Substitutions in a minibinder against a Rhizoctonia solani metalloendopeptidase

The target is a peptidyl-lys metalloendopeptidase from Rhizoctonia solani AG-3, possibly a single domain of it. Its site consists mainly of helices and loops, faced by helices 1 and 2 of an 80-residue binder. All structures and binding effects described here come from computation, and none has been measured.

Target sequence: MRELSLATATRPISSLSKSSTFRKRNLLFESCTDDQQSSITGAATLANAMVEHANKELNAPTVKKVHSRYQTWFGHYDQLRHHIVKKHFLSLSGQATTFTYDCGTCPSKFGSSNAWMYAYAQTHPDTAKEMYLCEGFWKRPRHNADSKPALLVNALSRFPEYGGTTDYYITPTEVEKLAAHNPEGAIQNAENYKRL

Starting binder: MTDEEKKEHFKKLFKNAGQIIAEFLKDNPPKTKEEARELLDKRMKHFKETFAKSNPEIKPEDLDKIYNEAMKEFIEKIKK

Predicted structure:
Amino acid sequence: MRELSLATATRPISSLSKSSTFRKRNLLFESCTDDQQSSITGAATLANAMVEHANKELNAPTVKKVHSRYQTWFGHYDQLRHHIVKKHFLSLSGQATTFTYDCGTCPSKFGSSNAWMYAYAQTHPDTAKEMYLCEGFWKRPRHNADSKPALLVNALSRFPEYGGTTDYYITPTEVEKLAAHNPEGAIQNAENYKRL
Amino acid sequence: MTDEEKKEHFKKLFKNAGQIIAEFLKDNPPKTKEEARELLDKRMKHFKETFAKSNPEIKPEDLDKIYNEAMKEFIEKIKK
Repeated sequence: MRELSLATATRPISSLSKSSTFRKRNLLFESCTDDQQSSITGAATLANAMVEHANKELNAPTVKKVHSRYQTWFGHYDQLRHHIVKKHFLSLSGQATTFTYDCGTCPSKFGSSNAWMYAYAQTHPDTAKEMYLCEGFWKRPRHNADSKPALLVNALSRFPEYGGTTDYYITPTEVEKLAAHNPEGAIQNAENYKRL
Repeated sequence: MTDEEKKEHFKKLFKNAGQIIAEFLKDNPPKTKEEARELLDKRMKHFKETFAKSNPEIKPEDLDKIYNEAMKEFIEKIKK
């Protein structure tokens, strides 16, 4: 029998009542409906789980195997490149649920029909942890490589402290070719991070 | 977004990448100090080139200035 007591802080925690003076970084919302908040909470929780699965893969000896998930998305094994990717995913651990998610800014700036915008991460000079969600985000499914949680992993990797990735290529075929032919580029491409 | 905000973003990217690489080279030193510097320079140059391709509006000389300033710090970190 599986007993999950990890629900979104809705379960009263005895230690919380005794430690209520603690200030913890929590998942926060700006201009999000209740349905959007519920969807984001699920996506951020799953994004954290995807990161932990990636961390497990990155620490396994299978990274040296030619057909491994690691080499599919990051290319042939190189000790320094592997170290860099490991550091990036380690820094992502738990981070999706520590952001402020804004649901109003992107629609007000770009309109509600801009399907090419999924999420917008704006780095402020003093590093506010804010993610701006756009129209395309809400159309993504709950699971798979193009899911809401996968898009969050992609967007998080763009922050300097989590990888500083950008958009060389987007499609699965292009991303695999990038890893095979230019692994140095693959470790800087946001889409490669989300597929691991 | 201003040029200054983009340059600050690059500084943060560059600092994080360089710190990871410098720590690795300290813990896994190659045979010579020259090899360590060359490996660091090669990887960080690639990082700068990647950023420049994604941000063509930023003047290359501005990125080079940031690169040169930060590299002094990382080279000192890998000295023996």

Each round modifies the incumbent, the best design so far, and is judged against it. Substituted residues always belong to the binder.

1. F24L+L39F. In helix 1, F24 rests against target Q79, L80 and H83, while L39 in helix 2 also touches L80. The predicted call on F24L+L39F: far worse. No reliable bound arrangement emerges. Losing the aromatic ring or crowding L80 could be responsible, but the two effects cannot be separated. The starting design remains the incumbent.

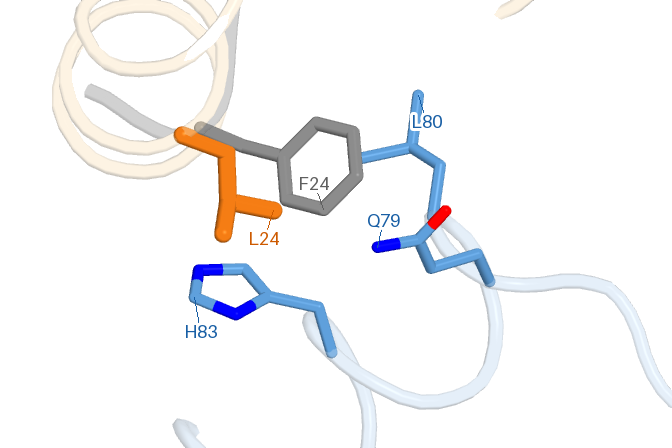
F24L laid onto the earlier design's pose beside target Q79, L80 and H83, with the old side chain gray, the new one orange and target residues blue. Only one of the repeated predictions is pictured each time, with dashes for its possible hydrogen bonds; a bond that most other predictions lack is treated as absent in the text.

2. H46K. H46, in helix 2, contacts target E184 and hydrogen-bonds to Q188. In essence, H46K leaves predicted binding as it was. Lysine still touches E184, without forming a salt bridge, and the bond to Q188 disappears, suggesting that this bond contributes little. The substitution is not retained.

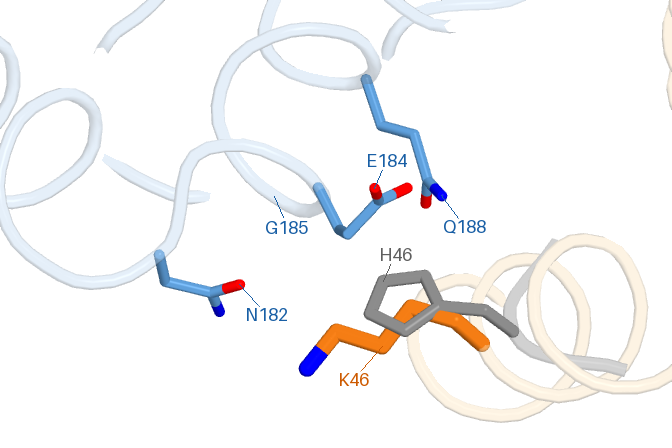
H46K with target N182, E184, G185 and Q188.

3. L39S. L39 makes a hydrophobic contact with target L80. L39S is expected to leave the complex about as stable as before. The small, polar serine only grazes L80, so a large nonpolar side chain appears dispensable here. The incumbent stands.

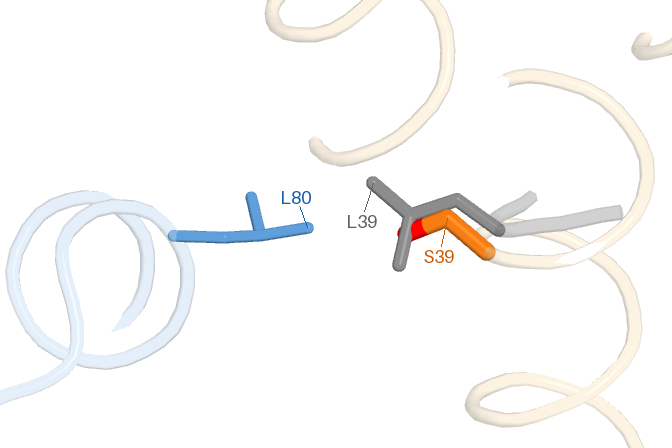
L39S with target L80.

4. L39F+R43L. Both helix 2 residues touch target L80, and R43 also forms salt bridges with D78 and E184, despite the nearby positive charge of target R81. With L39F+R43L, the modelled association deteriorates. Both new side chains reach L80, but the salt bridges are gone. Their loss is a plausible cause, although F39 may contribute. Neither substitution is kept.

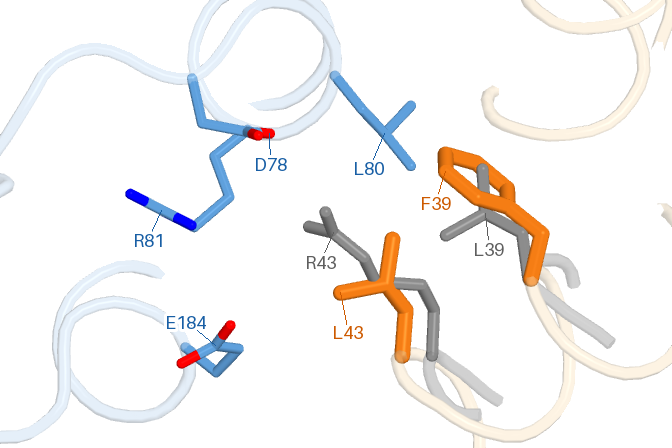
L39F+R43L with target D78, L80, R81 and E184.

5. H9F. H9, in helix 1, lies against target T123 and P160 and hydrogen-bonds to T123. The H9F variant is predicted to be about as able to bind as the incumbent. Phenylalanine keeps the P160 contact and loses T123, while binder E5 gains a hydrogen bond to target H124. Either ring seems adequate beside the proline, and H9 stays.

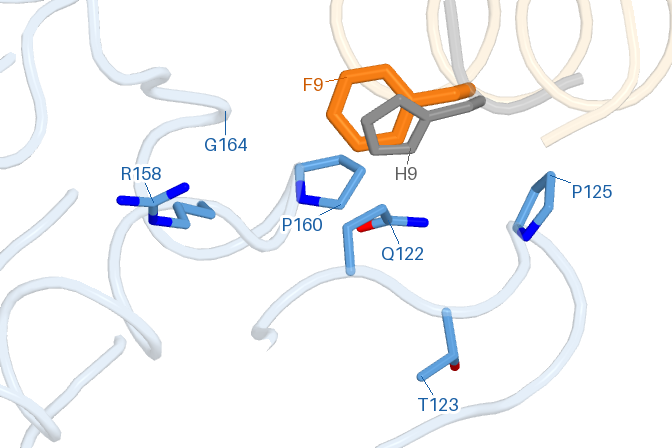
H9F with target T123, P125 and P160 among the residues drawn.

6. K12R+E23D. In helix 1, K12 touches target P125 and P160 and hydrogen-bonds to the P125 backbone, whereas E23 has no persistent target contact. For K12R+E23D, the computed verdict is better. R12 gives up P125, stays against P160 and forms a salt bridge with target E161. D23 remains uninvolved. The new charge pair is the likelier explanation, though neither substitution is tested alone. Both enter the incumbent.

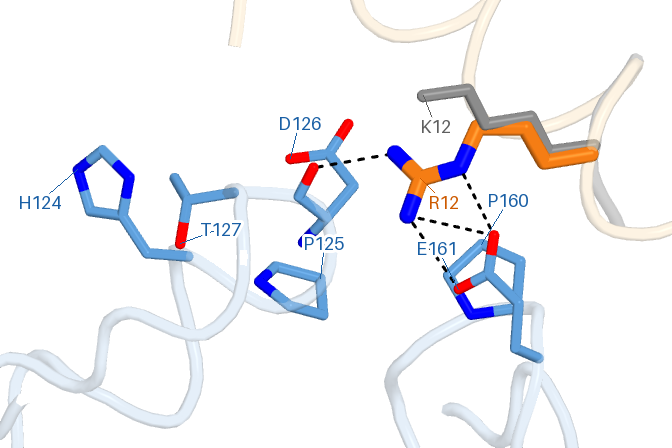
K12R with target P125, P160 and E161 among the residues drawn.

7. R43T. R43 bridges the target's acidic D78 and E184 and lies against L80. The basic effect of R43T is to reduce predicted binding. Threonine forms no salt bridge and scarcely reaches L80. The binder shifts, and its T50 loses a hydrogen bond to target Q188. Together with round 4, this suggests that the length and charge of arginine help hold helix 2 in place. R43 is retained.

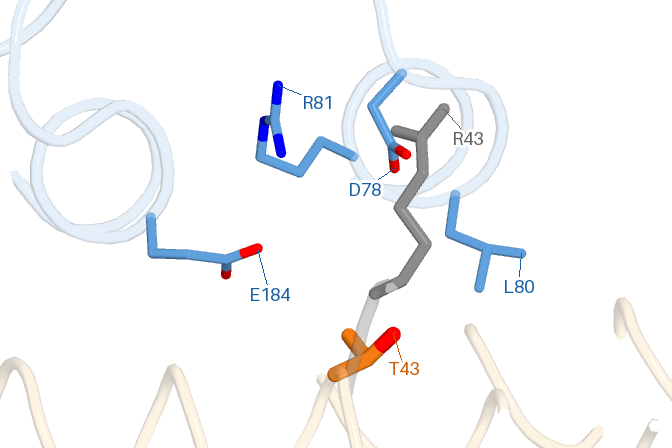
R43T with target D78, L80, R81 and E184.

8. R12H. R12 touches target P160 and pairs with E161. R12H is expected to weaken the complex greatly. The variant has no dependable binding pose. Histidine is shorter than lysine or arginine and usually uncharged, so it probably cannot replace their interactions with this part of the target. The incumbent is unchanged.

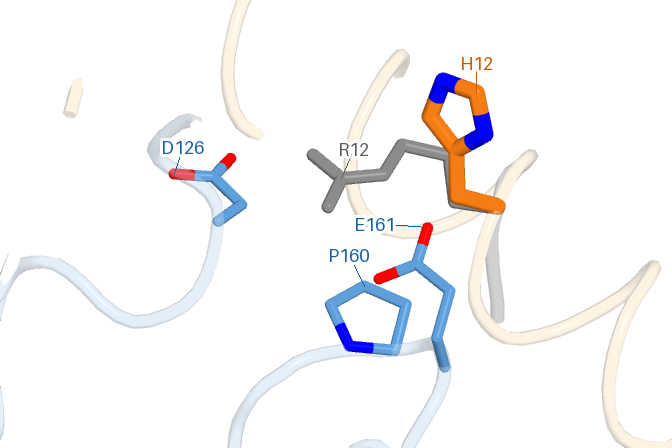
R12H laid onto the earlier design's pose beside target D126, P160 and E161.

9. N28Q. N28, in a binder loop, makes only glancing contact with target Q79. With N28Q, the association seems to deteriorate in the prediction. The longer amide gains a hydrogen bond to Q79, and binder E5 comes against target H124. These added contacts do not explain the decline. N28 is kept.

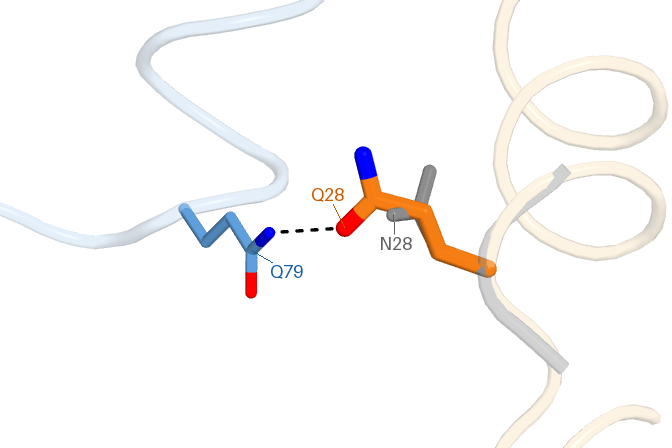
N28Q with target Q79.

10. N16Q. N16, in helix 1, hydrogen-bonds to the backbone of target P160 and touches P160 and E161. The N16Q variant is predicted to be far less able to bind. It cannot be placed on the target with confidence. Since glutamine offers the same amide one methylene farther out, the backbone hydrogen bond probably demands the shorter reach of asparagine. The substitution is discarded.

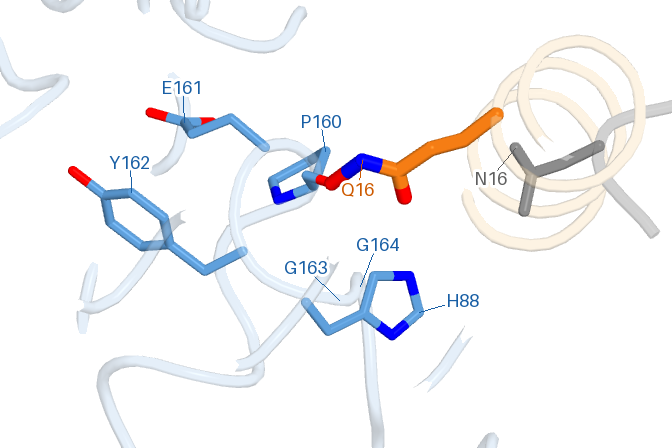
N16Q with target P160, E161 and G164 among the residues drawn.

11. F24Y. The F24 ring sits against target Q79, L80 and H83. The predicted call on F24Y: far worse. Tyrosine preserves these contacts and adds a hydrogen bond to Q79, so the contacts alone do not account for the result. One possibility is that accommodating the hydroxyl costs more than its bond returns. F24 remains.

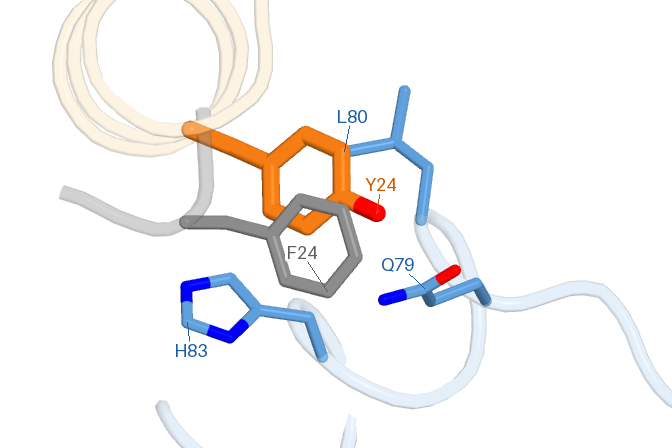
F24Y with target Q79, L80 and H83.

12. T50L. T50, in helix 2, touches target Y168 and Q188 and hydrogen-bonds to Q188. What T50L does, in short, is boost predicted binding. Leucine contacts both residues and loses the Q188 bond, while its backbone hydrogen-bonds to Y168. That backbone bond also appears in round 3 without overall benefit, so fuller nonpolar coverage of the tyrosine ring may matter more. T50L joins the incumbent.

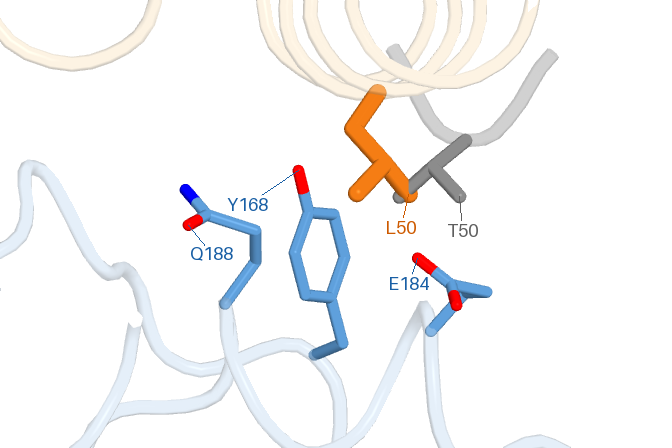
T50L with target Y168, E184 and Q188.

13. F47L. F47, in helix 2, lies against target Q188. F47L is expected to strengthen the complex greatly. Leucine keeps that contact, and binder L13 in helix 1 gains contact with target P160. The smaller side chain may let both helices settle more closely onto the site, although the contacts change little for so large an effect. F47L is carried forward.

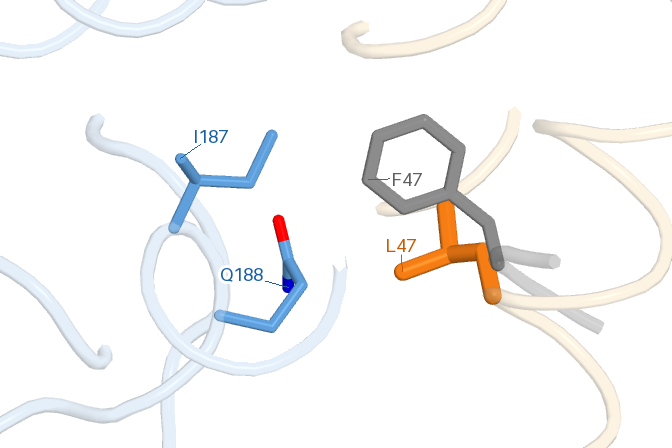
F47L with target I187 and Q188.

14. M1N+H46N. M1, at the binder's N-terminus, brushes target Y120, and H46 rests against E184. With M1N+H46N, the modelled association seems to hold. N1 and N46 make only marginal contact with target Q122 and E184, respectively, and binder L13 loses P160. As in round 2, histidine appears unnecessary at position 46. Neither substitution is adopted.

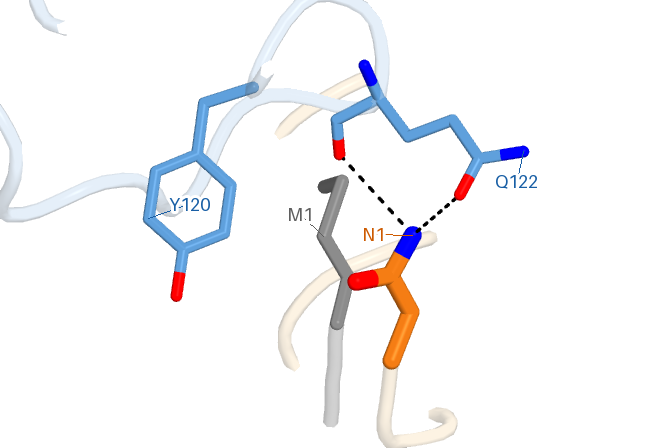
M1N with target Y120 and Q122.

15. L47T. L47 is in contact with target Q188. The L47T variant is predicted to be far less able to bind. Threonine still touches Q188 and adds a hydrogen bond to it, but binder L13 loses target P160 and binder S54 loses its hydrogen bond to Y168. With both phenylalanine and threonine faring worse than leucine, this position seems to need a medium-sized nonpolar side chain to seat the binder. L47 stays.

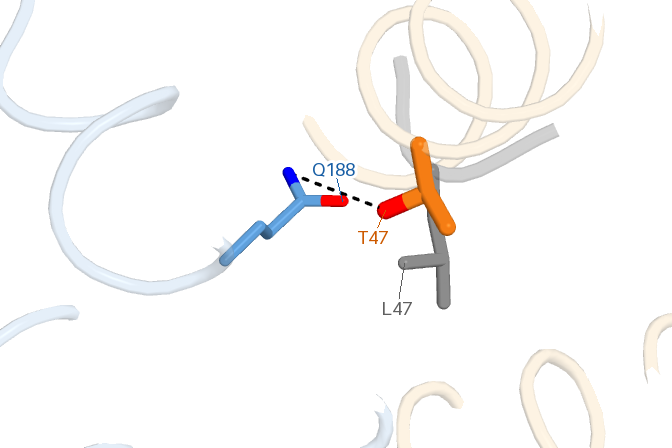
L47T with target Q188.

The best design is the incumbent from round 13, which carries K12R+E23D+F47L+T50L. It is predicted to bind far better than the starting design, with a confidently modelled interface.

Final binder: MTDEEKKEHFKRLFKNAGQIIADFLKDNPPKTKEEARELLDKRMKHLKELFAKSNPEIKPEDLDKIYNEAMKEFIEKIKK

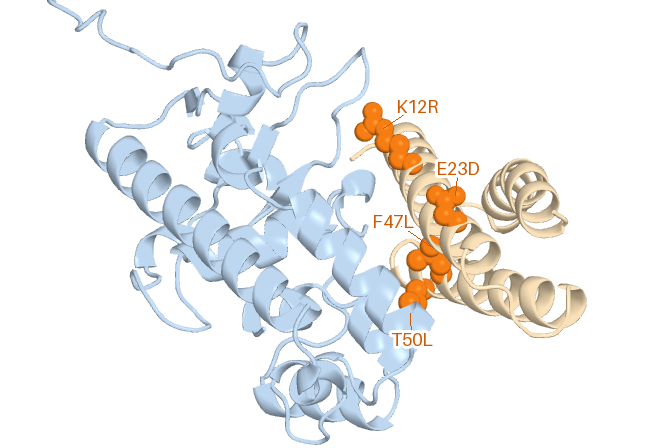
The final complex, with the target pale blue, the binder pale orange and side chains that differ from the start as orange spheres.

On helix 1, the predictions favor a long cationic side chain at position 12, preferably arginine, beside target E161, the short amide of N16 at the P160 backbone, and phenylalanine at position 24 against Q79, L80 and H83. Binder L13, I20 and I21, never varied, supply nonpolar contacts around target P160, I84 and L80. On helix 2, the predictions favor R43 between target D78 and E184, and leucine at positions 47 and 50 over the Q188 and Y168 surface. Binder positions 9, 39 and 46 appear more tolerant.

The predictions argue against removing the charge at 12 or 43, lengthening N16, or placing an aromatic or small polar residue at 47. An extra hydrogen bond is not sufficient grounds for a substitution: those gained to target Q79 by F24Y and N28Q, and to Q188 by L47T, all accompany weaker predicted binding.